The binder covers a mixed surface on glutaredoxin from Arenimonas: two loops and the adjoining stretches of helix and strand, where valine, proline and leucine side chains lie among aspartates and arginines.

The target sequence is: MYTTAVCPYCVAAKNFLKSRGAEWEEVRVDLDLEQRRQMMARTQRTSVPQIFVGETHVGGYDELVALDRAGGLKPLLEGQA

The starting design, a minibinder of 77 residues, is: SMRLVRLVDRFARLVYRARTAPRDEVMRDAREALRRIREELGGDDGREMVRFLVATAMDLLKGHSAELVRAFAALAN

Here is the predicted structure of the unmutated complex.
């Protein structure tokens, strides 16, 4: 998950993943401009959060919640183990 | 660096506090934090990081105060 410290939706995404028993790796793009550039290159977006499961780009908070409500999050997480 | 982490996290706390705290105090401290972040990174990277941090602050604050958004925008110079 690409994040910054000034990011309410990053907190929401972490809380949502925690509620689903999921874990995450965090990449702070406000500490590392190269990682910020990589995020933009991978997603063509400038906003955080940006969530990946393996190579699959889920998107931000809204896309994460929508994916879970469609029943797609758990299978995606299990397929990446 | 640990110094960069502390400075960025300090700036973030100041941005969140700007919603409720006295504006002049927060803005003075935020300007100083950004100055030190710019020095820590140096050169074009310092300017790019400052612009990014200011943009994240403005995005948070746009729902709270247009005056705060303008105040933070001025710090990017």
């Amino acid at each position: 998950m690409y994040t910054t410290a000034v990011c309410p939706y990053c907190v929401a995404a972490k809380n949502f993943l925690k509620s689903r028993g999921a874990e995450w790796e965090e990449v702070r793009v406000d500490l590392d401009l190269e990682q910020r550039r990589q995020m933009m290159a991978r997603t063509q977006r400038t906003s955080v959060p940006q969530i990946f499961v393996g190579e699959t780009h889920v998107g931000g908070y809204d896309e994460l919640v929508a994916l879970d409500r469609a029943g797609g999050l758990k299978p995606l997480l299990e397929g990446q183990a | 660096s640990m110094r960069l982490v502390r400075l960025v996290d300090r700036f973030a706390r100041l941005v969140y506090r700007a919603r409720t705290a006295p504006r002049d105090e927060v803005m003075r401290d935020a300007r100083e934090a950004l100055r030190r972040i710019r020095e820590e990174l140096g050169g074009d990277d310092g300017r790019e990081m400052v612009r990014f941090l200011v943009a994240t602050a403005m995005d948070l604050l746009k729902g709270h105060s247009a005056e705060l958004v303008r105040a933070f925008a001025a710090l990017a110079n």

All structures and outcomes here are computed predictions, with no affinity measurement behind them.

Two binder helices form the starting interface. On helix 1, Leu4, Val5 and Val8 gather around target Leu31, Asp9 pairs with target Arg28, and Ala12, Val15 and Tyr16 follow the target loop from Ala5 to Cys7. On helix 3, Asp45 and Glu48 face the target's helical arginines, Met49 and Phe52 cover the area around target Asp30, and Leu60 meets target Val6 and Pro8. Each round is built on and compared with the parent sequence, meaning the best design so far.

Round 1 combines V8L and D9L on helix 1, and the modelled interface deteriorates sharply. In the parent, Val8 rests against target Asp30 and Leu31, and Asp9 forms a salt bridge with target Arg28. The variant has no reliable pose. Added bulk or the missing charge could be responsible, but the pair does not separate them.

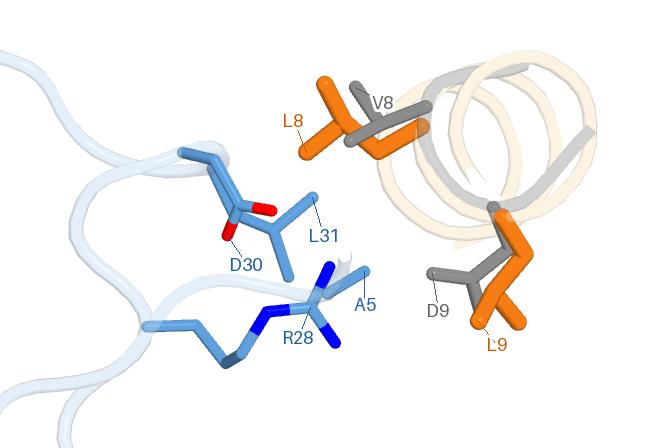
V8L and D9L laid onto the parent's pose near target Arg28, Asp30 and Leu31, with old side chains gray, new ones orange and target residues blue. Only one of the repeated predictions is pictured each time, with dashes for its possible hydrogen bonds; the text counts only contacts that most of the models share.

Round 2 tries T56W on helix 3, with a large deterioration. Binder Thr56 only grazes target Val6, and with tryptophan there the binder cannot be placed with confidence. A light contact apparently does not imply room for a large ring.

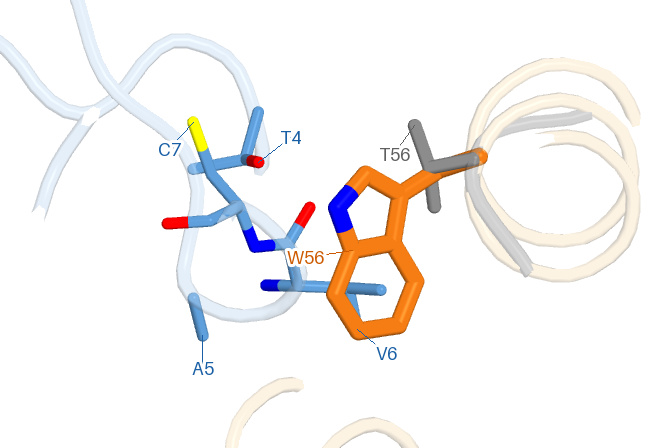
T56W overlaid on the parent's pose, beside target Thr4, Ala5, Val6 and Cys7.

In round 3, F52W makes the modelled interface much worse. Binder Phe52, on helix 3, lies against target Thr4, Val29, Asp30 and Arg36, whereas the tryptophan variant has no dependable pose. The replacement is still aromatic, so the likely difficulty is the size or shape of the fused rings.

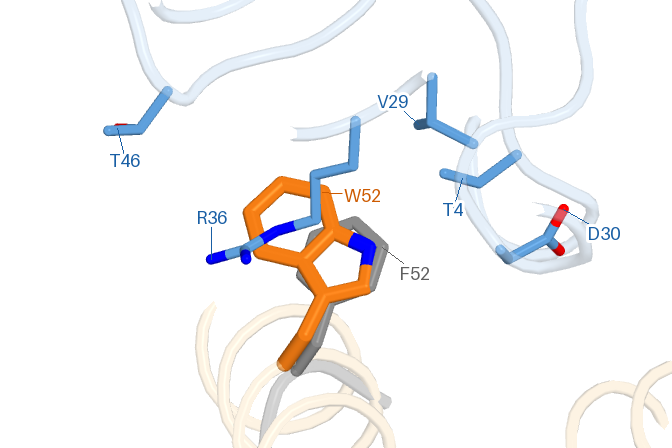
F52W among target Thr4, Val29, Asp30 and Arg36.

Round 4 introduces L4M near the start of helix 1, and the modelled interface is essentially unchanged. Leucine sits against target Leu31, while methionine only brushes that residue and target Asp30. Close packing here seems dispensable, but the replacement brings no gain and is not kept.

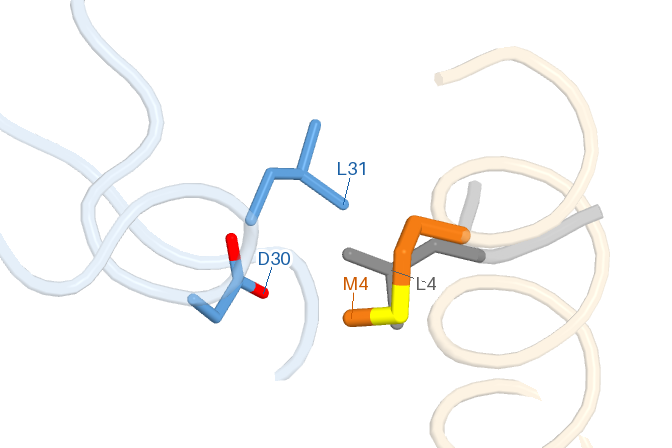
L4M beside target Asp30 and Leu31.

With V8W in round 5, the modelled interface deteriorates severely. The compact valine fits against target Asp30 and Leu31, and no trustworthy arrangement emerges for tryptophan. Its bulk probably prevents helix 1 from lying close to this loop.

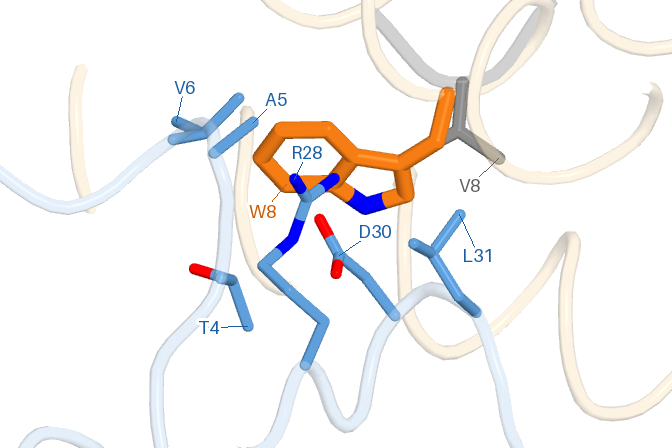
V8W superimposed on the parent's pose, near target Ala5, Arg28, Asp30 and Leu31.

Round 6 pairs A12V with M49S, and the result is far worse than the parent sequence. Binder Ala12 normally meets target Ala5, and binder Met49 spans target Asp30, Leu31 and Leu33. The variant's placement is uncertain. Valine may crowd the first site, or the short, polar serine may leave the two leucines uncovered.

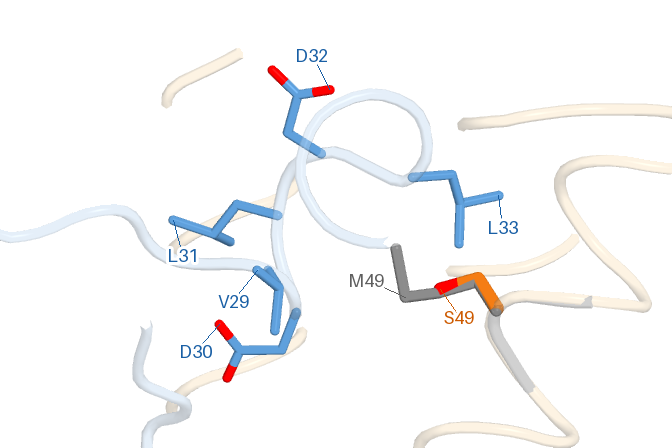
M49S laid onto the parent's pose, along target residues Val29 to Leu33.

Y16R and L60V enter together in round 7, and the modelled interface deteriorates greatly. Binder Tyr16 leans on target Val6 and hydrogen bonds to the backbone of target Cys7, while binder Leu60 covers target Val6 and Pro8. No credible pose remains. Both replacements could disturb the cover over the same nonpolar patch, one by adding charge and the other by shortening the side chain.

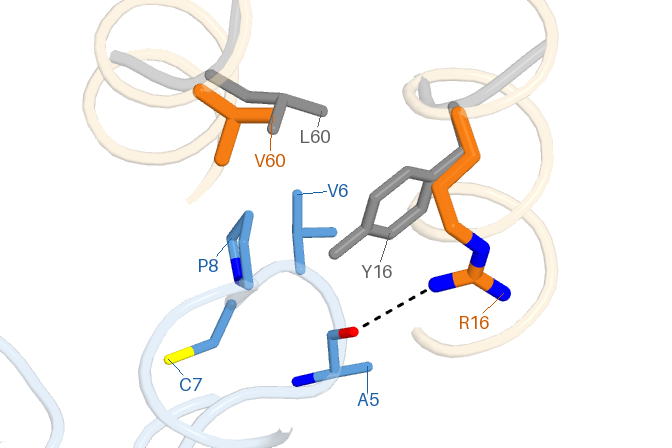
Y16R and L60V around target Ala5, Val6, Cys7 and Pro8.

Round 8 makes E48Q and T56A on helix 3, and the deterioration is large. Binder Glu48 contacts target Leu33 and forms salt bridges with target Arg36 and Arg37, and binder Thr56 skims target Val6. The variant cannot be positioned reliably. Neutralizing the glutamate is a plausible cause, although the alanine may contribute.

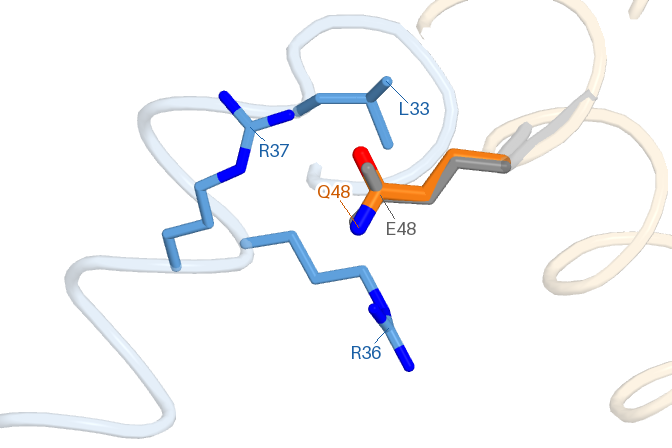
E48Q overlaid on the parent's pose, facing target Leu33, Arg36 and Arg37.

Round 9 tests L53M, which leaves the modelled interface far poorer. Leu53 on helix 3 has only a glancing contact with target Asp30, and methionine holds no consistent contact at all. Binder Leu4 also loses its packing against target Leu31. This change on another helix suggests that Leu53 helps position the binder's helices.

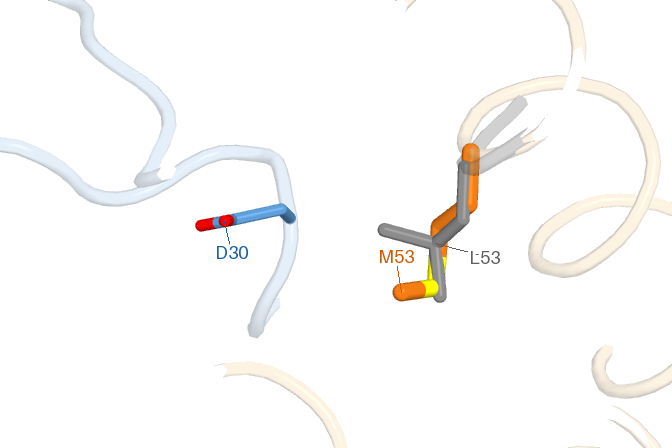
L53M near target Asp30.

In round 10, V5T and L60I bring a steep deterioration. Binder Thr5 still meets target Leu31, and binder Ile60 still meets target Val6 and Pro8. The contacts therefore do not explain the result, and neither replacement can be singled out. The starting design remains the parent sequence.

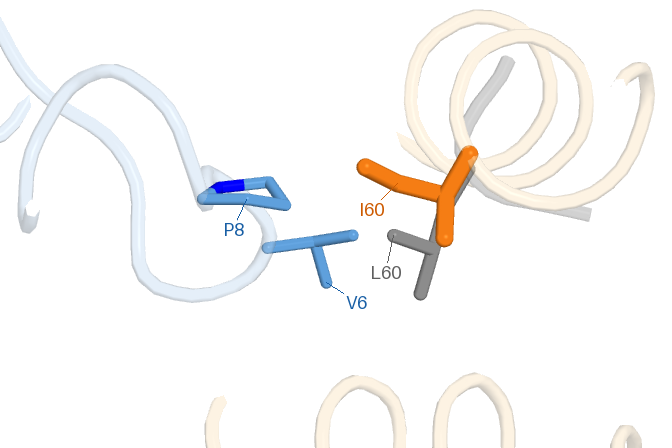
L60I beside target Val6 and Pro8.

Round 11 combines V5E and D45E, and the modelled interface improves. On helix 1, Glu5 keeps the contact that valine makes with target Leu31, presumably through its methylene groups. On helix 3, Asp45 lies against target Leu33 and pairs with target Arg37, but Glu45 only grazes the leucine and makes no salt bridge. Binder Glu48 also loses its bridge to target Arg36. These contacts do not account for the gain. An extra negative charge may suit an arginine-rich surface, but neither replacement is isolated. Both pass into the new parent sequence.

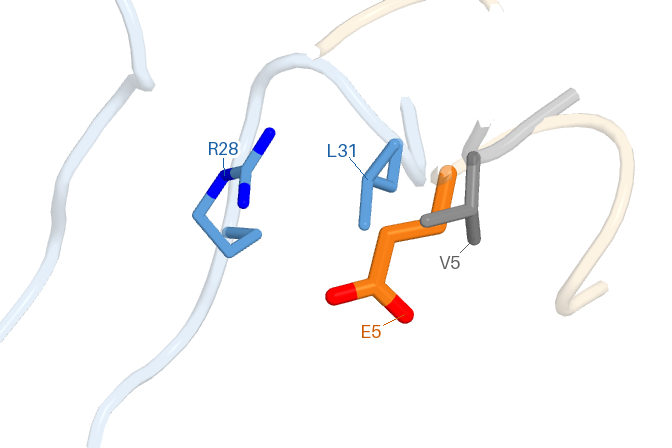
V5E with target Arg28 and Leu31.

Round 12 adds L4Q to this parent, and the modelled interface holds about level. Glutamine touches target Leu31 more lightly than leucine does, while binder Thr56 settles against target Val6. As with methionine, position 4 appears to tolerate a looser contact. Leu4 stays.

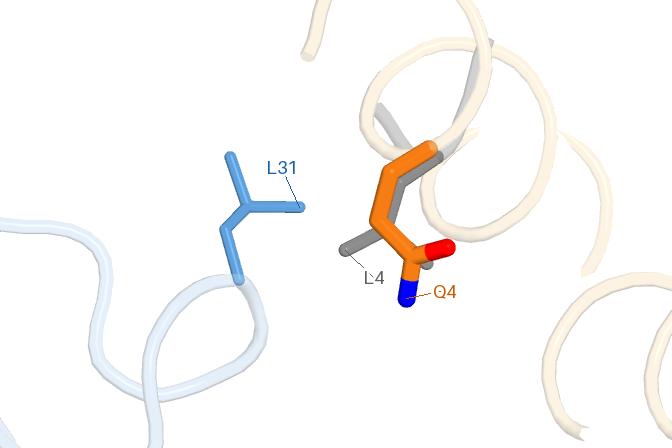
L4Q next to target Leu31.

E5M and M49L follow in round 13, where the modelled interface deteriorates heavily. In the parent, Glu5 touches target Leu31, and Met49 reaches across target Asp30, Leu31 and Leu33. The variant yields no convincing pose. Branched leucine may fail to follow the path of the flexible Met49, though losing the charge at position 5 could also matter.

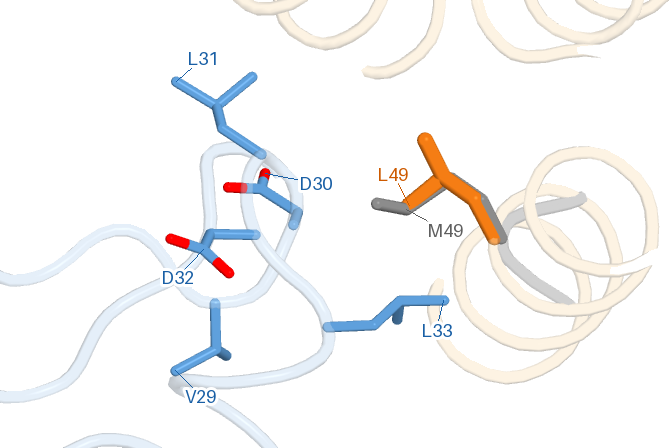
M49L superimposed on the parent's pose, along target residues Val29 to Leu33.

Round 14 joins V8T to Y16R, with a much worse outcome. The parent's Val8 contacts target Asp30 and Leu31, and its Tyr16 engages target Val6 and Cys7, so helix 1 is altered at both loops. The resulting pose is too uncertain to read. Threonine is close to valine in size but more polar, and its effect cannot be separated from that of the arginine.

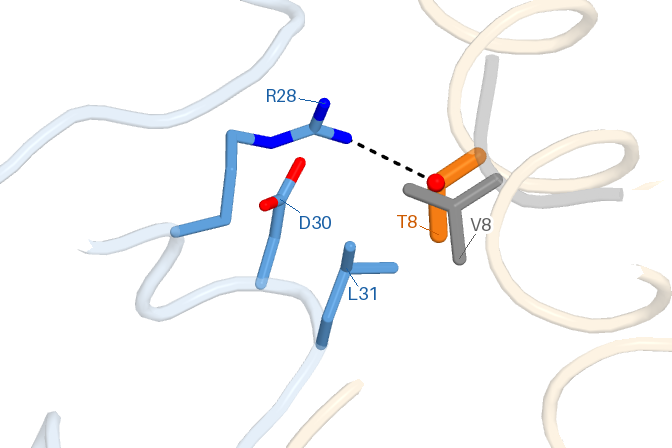
V8T near target Arg28, Asp30 and Leu31.

In round 15 the replacement is Y16F, and the modelled interface deteriorates. Phenylalanine preserves the contact with target Val6 but has no hydroxyl for the hydrogen bond to the target's Cys7 backbone. Since that group is the only chemical difference, the bond very likely contributes.

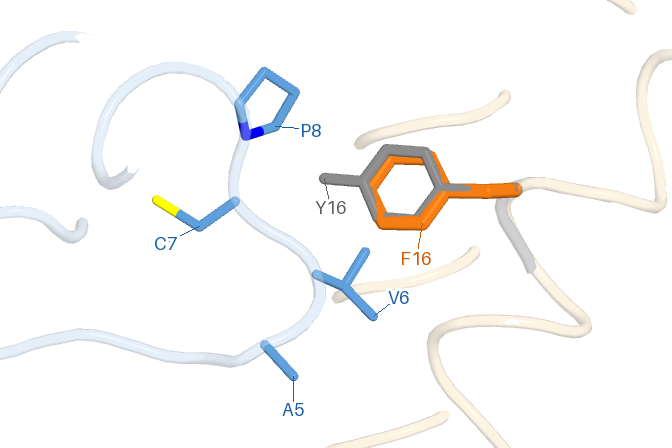
Y16F beside target Ala5, Val6, Cys7 and Pro8.

Round 16 takes Y16R alone, and the deterioration is severe. Arginine gives up both the packing against target Val6 and the backbone hydrogen bond, merely brushing target Ala5. Binder Val15 loses target Val6 as well. Set against the smaller cost of phenylalanine, this suggests that ring and hydroxyl each matter. Y16R could also be enough to explain rounds 7 and 14, which leaves the effects of L60V and V8T unresolved.

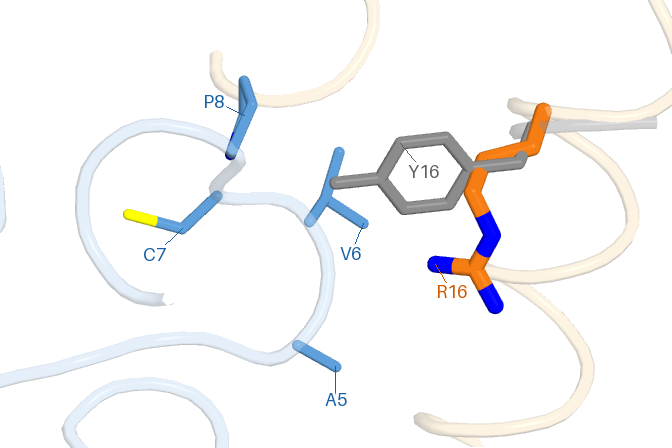
Y16R beside target Ala5, Val6, Cys7 and Pro8.

With T56D in round 17, the modelled interface becomes far worse. Where threonine only skims target Val6, aspartate presses against it and forms a salt bridge with target Arg36, and binder Glu45 gains packing against target Leu33. The added contacts do not explain the loss. One possibility is that removing water from a carboxylate beside a nonpolar valine costs more than the ion pair returns.

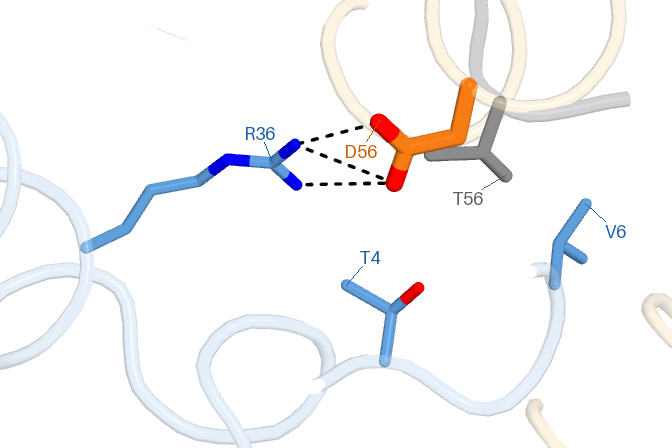
T56D with target Thr4, Val6 and Arg36.

Round 18 introduces F52Y, and the modelled interface improves. Tyrosine retains the phenylalanine's contacts with target Thr4, Val29, Asp30 and Arg36, and binder Thr56 now rests against target Val6. No new hydrogen bond is seen. Unlike tryptophan, tyrosine keeps the single ring, and its hydroxyl may suit the partly polar surroundings or slightly adjust how helix 3 sits. The replacement is kept.

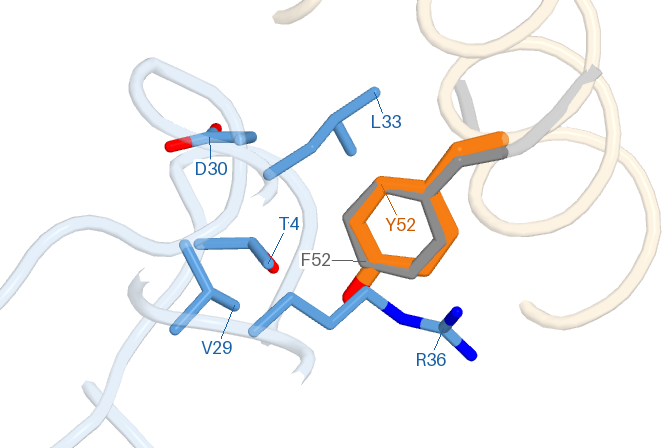
F52Y among target Thr4, Val29, Asp30, Leu33 and Arg36.

The best design overall carries V5E, D45E and F52Y. Its modelled interface improves on the start and is predicted with confidence.

Its sequence is: SMRLERLVDRFARLVYRARTAPRDEVMRDAREALRRIREELGGDEGREMVRYLVATAMDLLKGHSAELVRAFAALAN

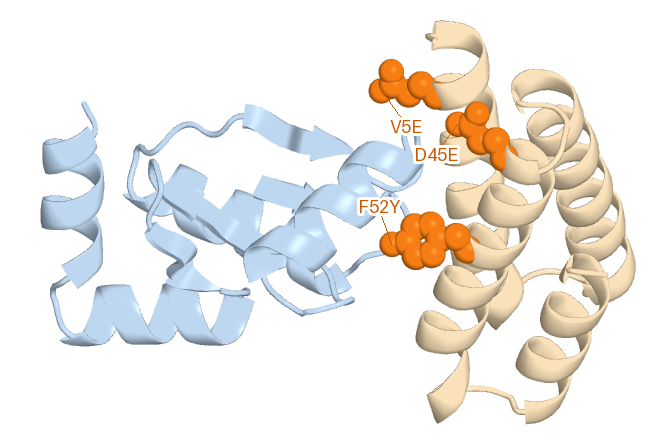
The whole final complex, with the target pale blue, the binder pale orange and the side chains from V5E, D45E and F52Y as orange spheres.

Against this target, the predictions favor a binder that covers the nonpolar side chains with closely fitted residues and offers acids to the arginines. The clearest preferences are two binder tyrosines. Tyr16 supplies a ring for target Val6 and a hydroxyl for the Cys7 backbone, and Tyr52 lies among target Thr4, Val29, Asp30 and Arg36. Around target Leu31, the favored design keeps a compact Val8 and a long, flexible Met49, while its Ala12, Val15 and Leu60 cover target Ala5, Val6 and Pro8. Binder Asp9 and Glu48 pair with target Arg28 and Arg37, respectively, and glutamates at binder positions 5 and 45 are favored as a pair. Support for positions 9, 12, 48, 49 and 60 comes from contacts and combined replacements only, and for position 15 from contacts alone.

Binder position 4 accepts methionine or glutamine with little predicted change. The predictions disfavor tryptophan at positions 8, 52 and 56, arginine or phenylalanine at 16, aspartate at 56 and methionine at 53. They favor keeping Leu53 and Thr56 despite their light starting contacts, and they appear to reward a side chain's fit to its surroundings more than an additional salt bridge.